The target was a heme oxygenase from Nitrobacteraceae: MAVAIQDIIREATCSSHRRLDAALANLDLTFPVYYAGFLRSQAEALFPLEAALETGGIETILSDWPQRIRTPALQNDLDALNIACDPQAVPSFESAAEMLGAVYVLEASRMSSRVMLARLAENPDSDAMNATAYLRHGFGKRFWPSFLNVLEAHPSAQTDIAGVVCGANIAFAMFESALMPMDSLVVNVPRPGRNGDHSPMPG

The starting binder was a nanobody, numbered here sequentially along its chain: QLQLVESGGGLVQAGGSMRLSCAASGTIDDYVMGWHRQAPGKQRELVAKIAGKLTDYDDSVKGRFTISRDNTKNTVYLQMNSLKVEDTAVYYCAAADLSRPVVEYWGQGTQVTVSS

Co-folded model of the target and the binder:
Amino acid sequence: MAVAIQDIIREATCSSHRRLDAALANLDLTFPVYYAGFLRSQAEALFPLEAALETGGIETILSDWPQRIRTPALQNDLDALNIACDPQAVPSFESAAEMLGAVYVLEASRMSSRVMLARLAENPDSDAMNATAYLRHGFGKRFWPSFLNVLEAHPSAQTDIAGVVCGANIAFAMFESALMPMDSLVVNVPRPGRNGDHSPMPG
Amino acid sequence: QLQLVESGGGLVQAGGSMRLSCAASGTIDDYVMGWHRQAPGKQRELVAKIAGKLTDYDDSVKGRFTISRDNTKNTVYLQMNSLKVEDTAVYYCAAADLSRPVVEYWGQGTQVTVSS
């Protein structure tokens, strides 16, 4: 294989990834109240994404999926800080390729969580430090490299790279939408031609 | 549109205490709620803010002021103890989106005057 699937996905989604990283970097965590906004934004995307992956049967593709799920950890953190959230609509994935693309984004986000934890730890006396189960999830595990092995070997990813990119774009869009101003800047990633009762193109 | 109405201001002697209230016209769960103040001739400055259980205070009021919220009443409070003459200002309730540092809604303000 001359070009790895992960490299194709990274190139195809790099602008979305950079926008999301920039939005996260702009959170001023010297004020711990903005950690509340961060956790809410993560939950509003993660909860529906993980639900959609479970409905789509991701466990048949990625056998360690139950150890990767972060919904319980994030819910515990929200409860610990008394933070409400309003999760986005649960998406549907049309193929194994799309699910693998979404998991790529979820697993890549673990690097962002490590960066966020380091920034948060600059204020170690904050109550926010009592609610870091989400950020710490997967410490000591090899989730990213083991996922990449599955991605590169999976027949659906090899034959339907466009599907993998589509699933990744759905996941990136959900995280971006949760971080942007709510009512005035919601950005949707429409699915061209899927399910004949689509809403109009966003905005 | 969220509307914010402050109450509880007035005159108090230095060393005294006062509690401000801010009643919101709808749920405050989605906002960083806060108190700002503006003394005569000065710029409006942050006093305190709250989201969930997380709170932040300006250094000048830390240990003397406490921000709190009652979700069942959509109300935010500022308990002000050990008041000083320099705390004299108009106090404004503010609501900002959890994700952004920009205040979206302001109250009309309530005057707090601390006499020596």

The site centred on a target helix bearing Pro32, Val33, Tyr34, Gly37 and Arg40. The nanobody's CDR2 loop covered the start of that helix and reached across to target Leu81, CDR1 touched Val33, and CDR3 lay farther along. All structures and binding effects that follow came from computation rather than measurement.

## Variant 1: Lys49

Changing lysine 49 to threonine in CDR2 was predicted to be deleterious. The lysine had rested against target Val33 and hydrogen-bonded to Tyr34, whereas the variant could not be placed reliably on the target. Threonine was probably too short to span that gap.

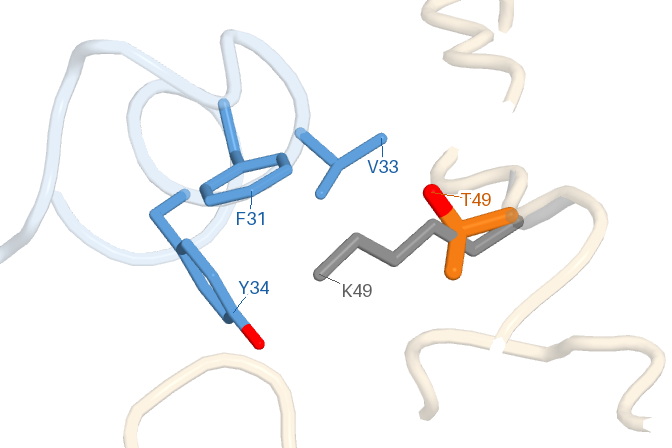
Lysine 49 to threonine is overlaid on the earlier pose, with the old side chain gray, the new one orange, and target Phe31, Val33 and Tyr34 blue. Only one of the repeated predictions is pictured each time, with dashes for its possible hydrogen bonds; the discussion ignores those that don't recur across predictions.

## Variant 2: Lys53

Lysine 53 to leucine, also in CDR2, was predicted to be deleterious. The lysine had lain against target Leu81 and Asn82, its backbone hydrogen-bonded to that of Leu81. Leucine could in principle keep a backbone bond, yet no dependable pose emerged, suggesting that the side chain mattered too.

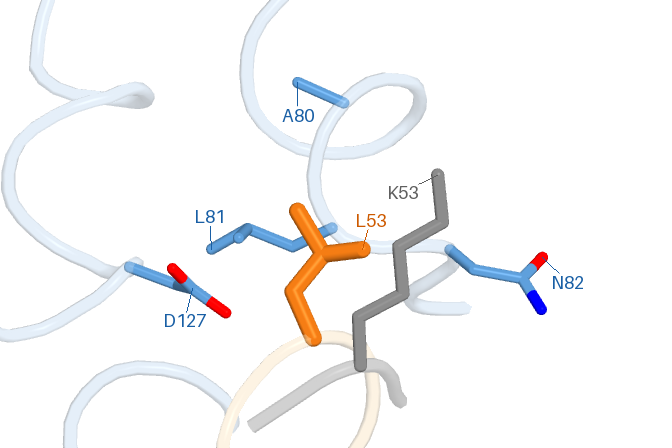
Lysine 53 to leucine is overlaid on the earlier pose beside target Leu81 and Asn82.

## Variant 3: Asp56

For aspartate 56 to threonine in CDR2, the prediction was deleterious, leaving the start as the best design so far. The aspartate had contacted target Phe31 and hydrogen-bonded to the backbone of Val33, while threonine gave no convincing complex. Carboxylates suit the exposed backbone amides at the start of a helix, which may explain the preference.

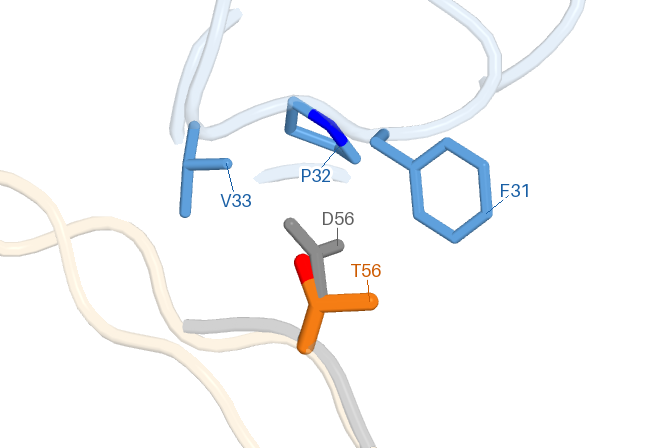
Aspartate 56 to threonine is overlaid on the earlier pose near target Phe31, Pro32 and Val33.

## Variant 4: Ser99

In CDR3, serine 99 to valine was predicted to be strongly beneficial. The serine had only grazed target Leu27 and Leu179, but valine settled against Gly37 and Leu179, although binder Ala51 lost contact with target Val33. Glycine leaves room on a helix face, and a branched nonpolar group plausibly filled it. The edit was kept.

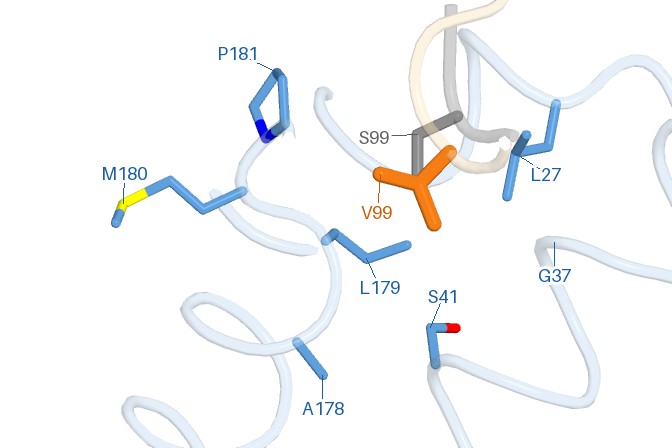
Serine 99 to valine appears near target Leu27, Gly37 and Leu179, with the old binder overlaid on the new pose.

## Variant 5: Val32

Valine 32 to isoleucine in CDR1 brought a large predicted benefit. Valine had reached only target Val33, while isoleucine also met Tyr34, and binder Pro101 gained a contact with target Leu27. The extra carbon apparently covered this hydrophobic patch more fully. This variant became the best design so far.

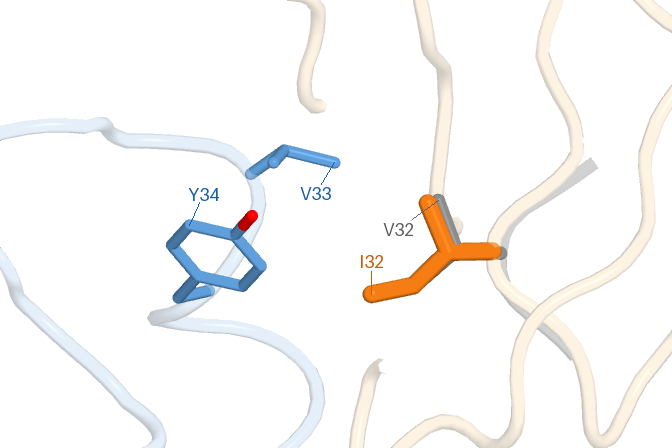
Valine 32 to isoleucine is shown with target Val33 and Tyr34.

## Variant 6: Lys49

Changing lysine 49 to glutamine was predicted to be beneficial, and the edit was carried forward. Glutamine preserved the contact with target Val33 and the hydrogen bond to Tyr34. The pose shifted, bringing the binder's framework Leu46 against target loop residues Pro190, Arg191 and Pro192. Unlike threonine, glutamine retains much of lysine's reach, and the gain may have come from shedding the charge or from the added loop contact.

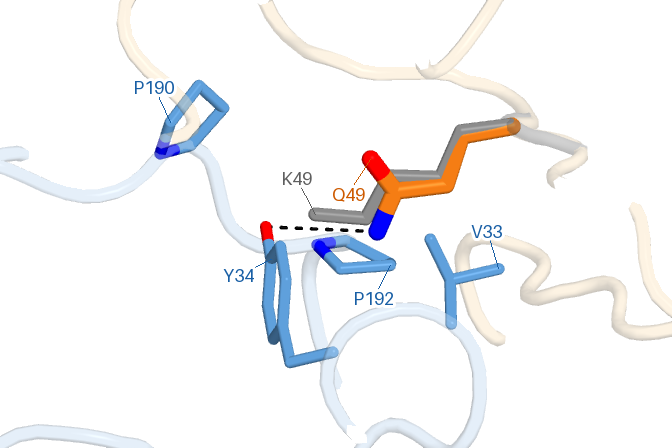
Lysine 49 to glutamine appears with target Val33, Tyr34, Pro190 and Pro192, the old binder overlaid on the new pose.

## Variant 7: Leu54

Leucine 54 to histidine in CDR2 was predicted to be strongly deleterious. Leucine had nestled among target Pro32, Val33, Tyr35, Ala36, Leu81, Asp127 and Ala128. With histidine, no reliable pose was found, probably because a flat, polar ring fitted this largely nonpolar pocket poorly.

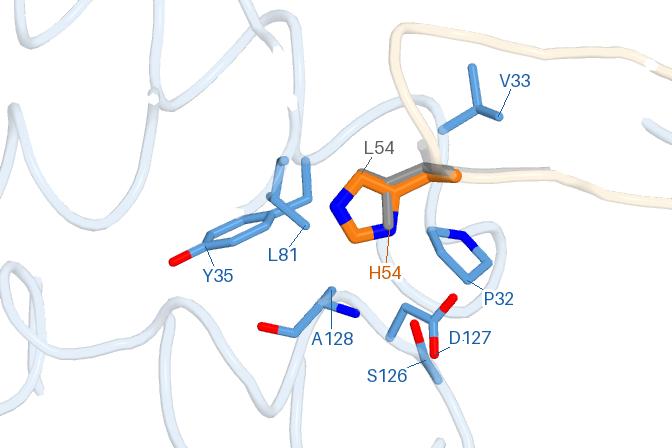
Leucine 54 to histidine is overlaid on the earlier pose among target Pro32, Tyr35, Leu81 and Ala128.

## Variant 8: Pro101

A deleterious effect was predicted for proline 101 to leucine in CDR3. In the best design so far, the proline touched target Tyr34 and Val189. Leucine kept only Tyr34, and binder Asp59 lost its backbone hydrogen bond to target Gly193. Proline's rigid ring may have held CDR3 in a favorable shape.

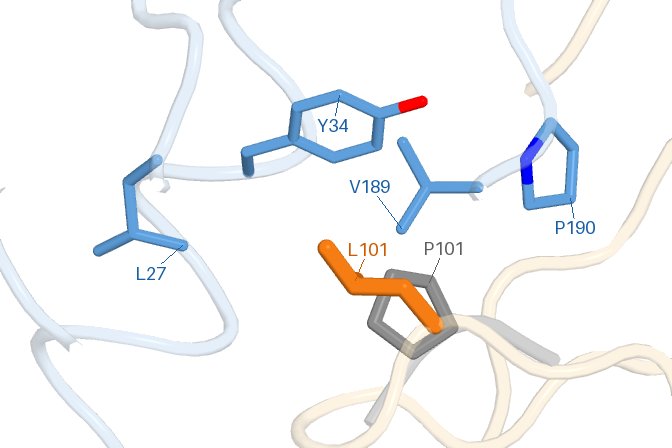
Proline 101 to leucine is shown near target Tyr34 and Val189.

## Variant 9: Asp56

Aspartate 56 to phenylalanine was predicted to be deleterious. The ring lay against target Phe31 and Pro32 but gave up Val33, including the hydrogen bond to its backbone. As the binder shifted, its Asp30 met target Arg40 and its Ala51 met Val33, while its Leu46 left the target loop. Added hydrophobic bulk seemed a poor trade for the carboxylate.

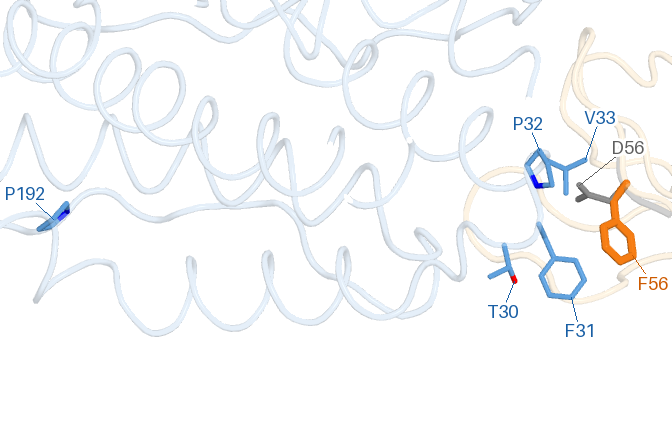
Aspartate 56 to phenylalanine is shown beside target Phe31, Pro32 and Val33.

## Variant 10: Leu98

In CDR3, leucine 98 to serine was predicted to be strongly deleterious. Leucine had covered target Ala36, Gly37 and Arg40, whereas serine merely brushed Tyr34, Gly37 and Arg40. The pose moved, and binder Leu46 lost the target loop. This stretch of helix apparently needed a larger nonpolar partner.

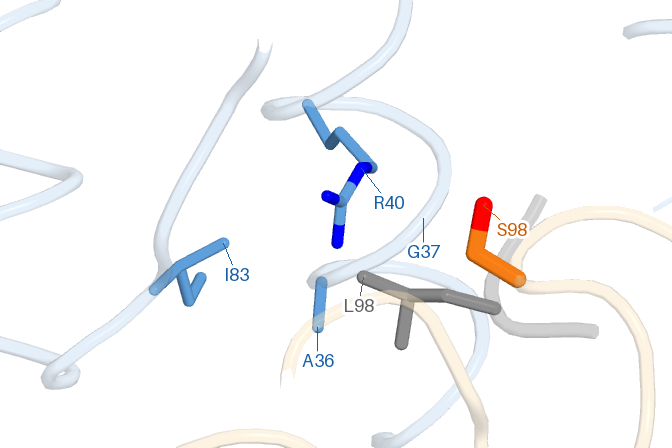
Leucine 98 to serine is shown with target Ala36, Gly37, Arg40 and Ile83.

## Variant 11: Leu54

The prediction for leucine 54 to methionine was strongly deleterious. Methionine stayed in the pocket but lost target Tyr35 and Ala36, although binder Leu98 gained target Ile83. Together with the histidine result, this suggested that the pocket favored leucine's branched shape as well as its hydrophobicity.

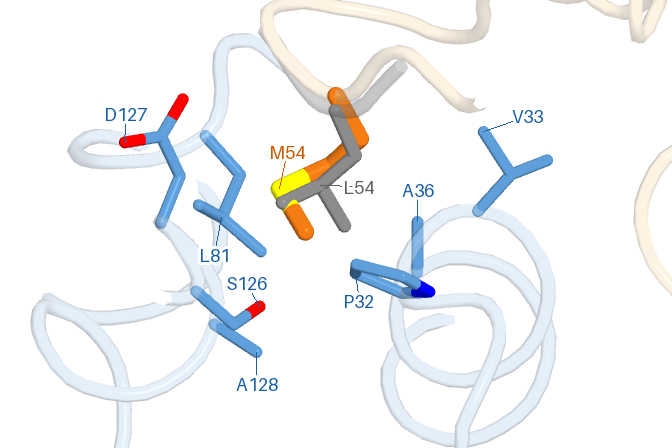
Leucine 54 to methionine is shown among target Pro32, Val33, Ala36, Leu81 and Ala128.

## Variant 12: Leu98

Changing leucine 98 to aspartate was predicted to be strongly deleterious. Aspartate kept target Gly37 and formed a salt bridge with Arg40, but lost Ala36. In the shifted pose, binder Asp30 lost its own bridge to that arginine, binder Leu46 left target Pro190 and Arg191, and binder Ala51 regained target Val33. The edit seemed to swap one salt bridge for another while sacrificing nonpolar coverage.

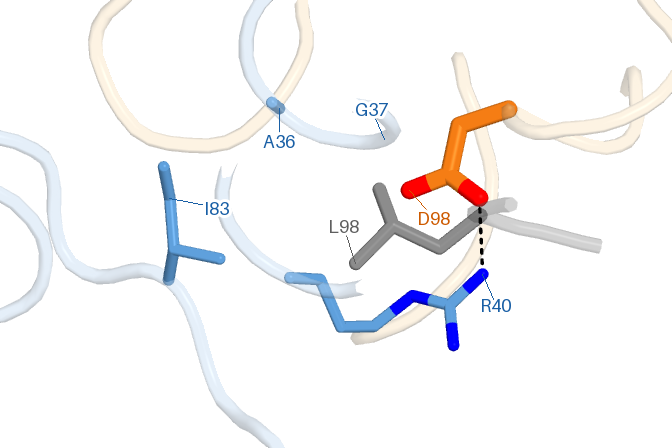
Leucine 98 to aspartate is shown beside target Ala36, Gly37 and Arg40.

## Variant 13: Asp56

Aspartate 56 to serine had a deleterious predicted effect. Serine retained target Phe31, Val33 and the hydrogen bond, and binder Ala51 gained Val33, so the contacts did not explain the decline. Every replacement tried here had removed a negative charge, hinting that the charge itself mattered.

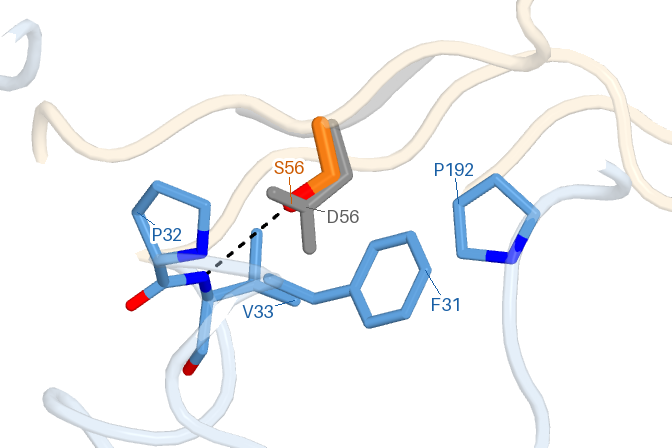
Aspartate 56 to serine is shown with target Phe31, Pro32 and Val33.

## Variant 14: Arg100

Arginine 100 to serine in CDR3 was predicted to be deleterious. By this stage the arginine only skimmed target Met180, and serine made no lasting contact. Yet the pose shifted: binder Leu46 lost target Arg191 and Pro192, and binder Asp58 lost target Gly193, while binder Ala51 gained target Val33. The arginine may have supported the pose indirectly.

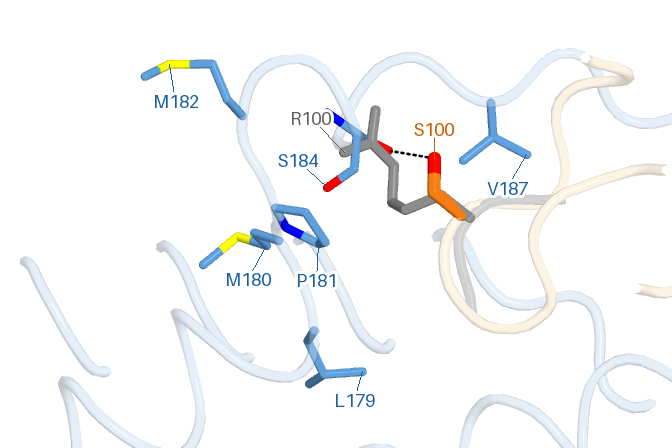
Arginine 100 to serine is shown near target Leu179, Met180 and Pro181.

## Variant 15: Thr55

Threonine 55 to lysine in CDR2 was predicted to be neutral and was not kept. Threonine had lightly touched target Pro32 and Val33, and lysine just grazed Val33. Neither side chain seemed to contribute much.

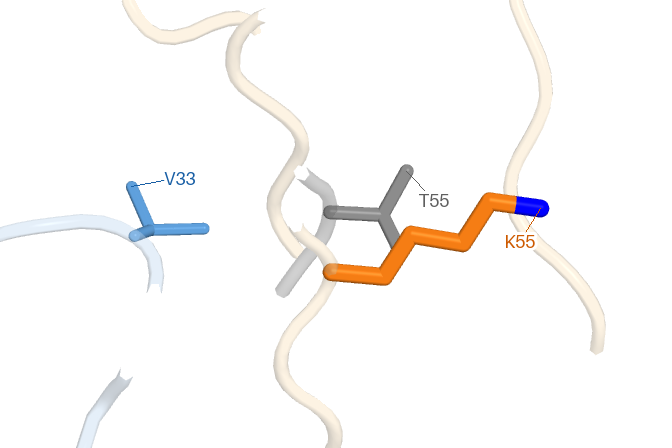
Threonine 55 to lysine is shown beside target Val33.

## What the predictions favored

The best design overall was variant 6, which combined serine 99 to valine, valine 32 to isoleucine and lysine 49 to glutamine. Together, these edits were predicted to be strongly beneficial relative to the start.

Its sequence was: QLQLVESGGGLVQAGGSMRLSCAASGTIDDYIMGWHRQAPGKQRELVAQIAGKLTDYDDSVKGRFTISRDNTKNTVYLQMNSLKVEDTAVYYCAAADLVRPVVEYWGQGTQVTVSS

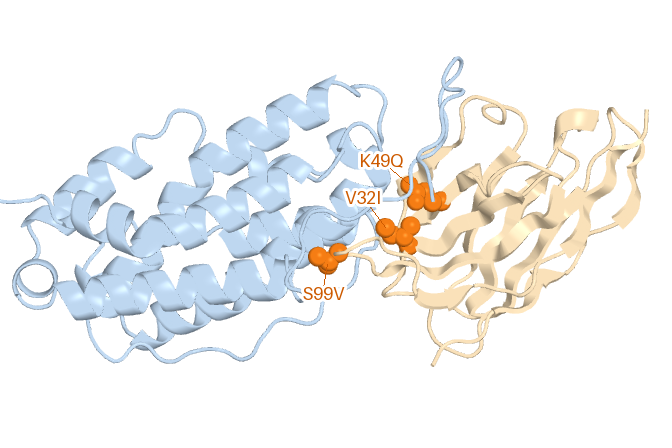
The final complex shows the target in pale blue and the binder in pale orange, with side chains that differ from the start as orange spheres.

The predictions favored closely fitted aliphatic side chains along the target helix. On the binder, that meant Ile32 over target Val33 and Tyr34, Leu54 in the pocket beside target Leu81, and Leu98 and Val99 over target Gly37.

Around that core, they favored a long, neutral hydrogen-bonding side chain at binder position 49, aspartate at 56, and retention of Lys53, Arg100 and Pro101. The modelled interface also included binder Asp30 paired with target Arg40, and binder Leu46, Asp58 and Asp59 along the target loop from Pro190 to Asn195, though these positions were never edited.

Above all, the predictions argued against reshaping binder Leu54, even with another hydrophobic residue, and against making Leu98 small and polar, even when that offered a salt bridge.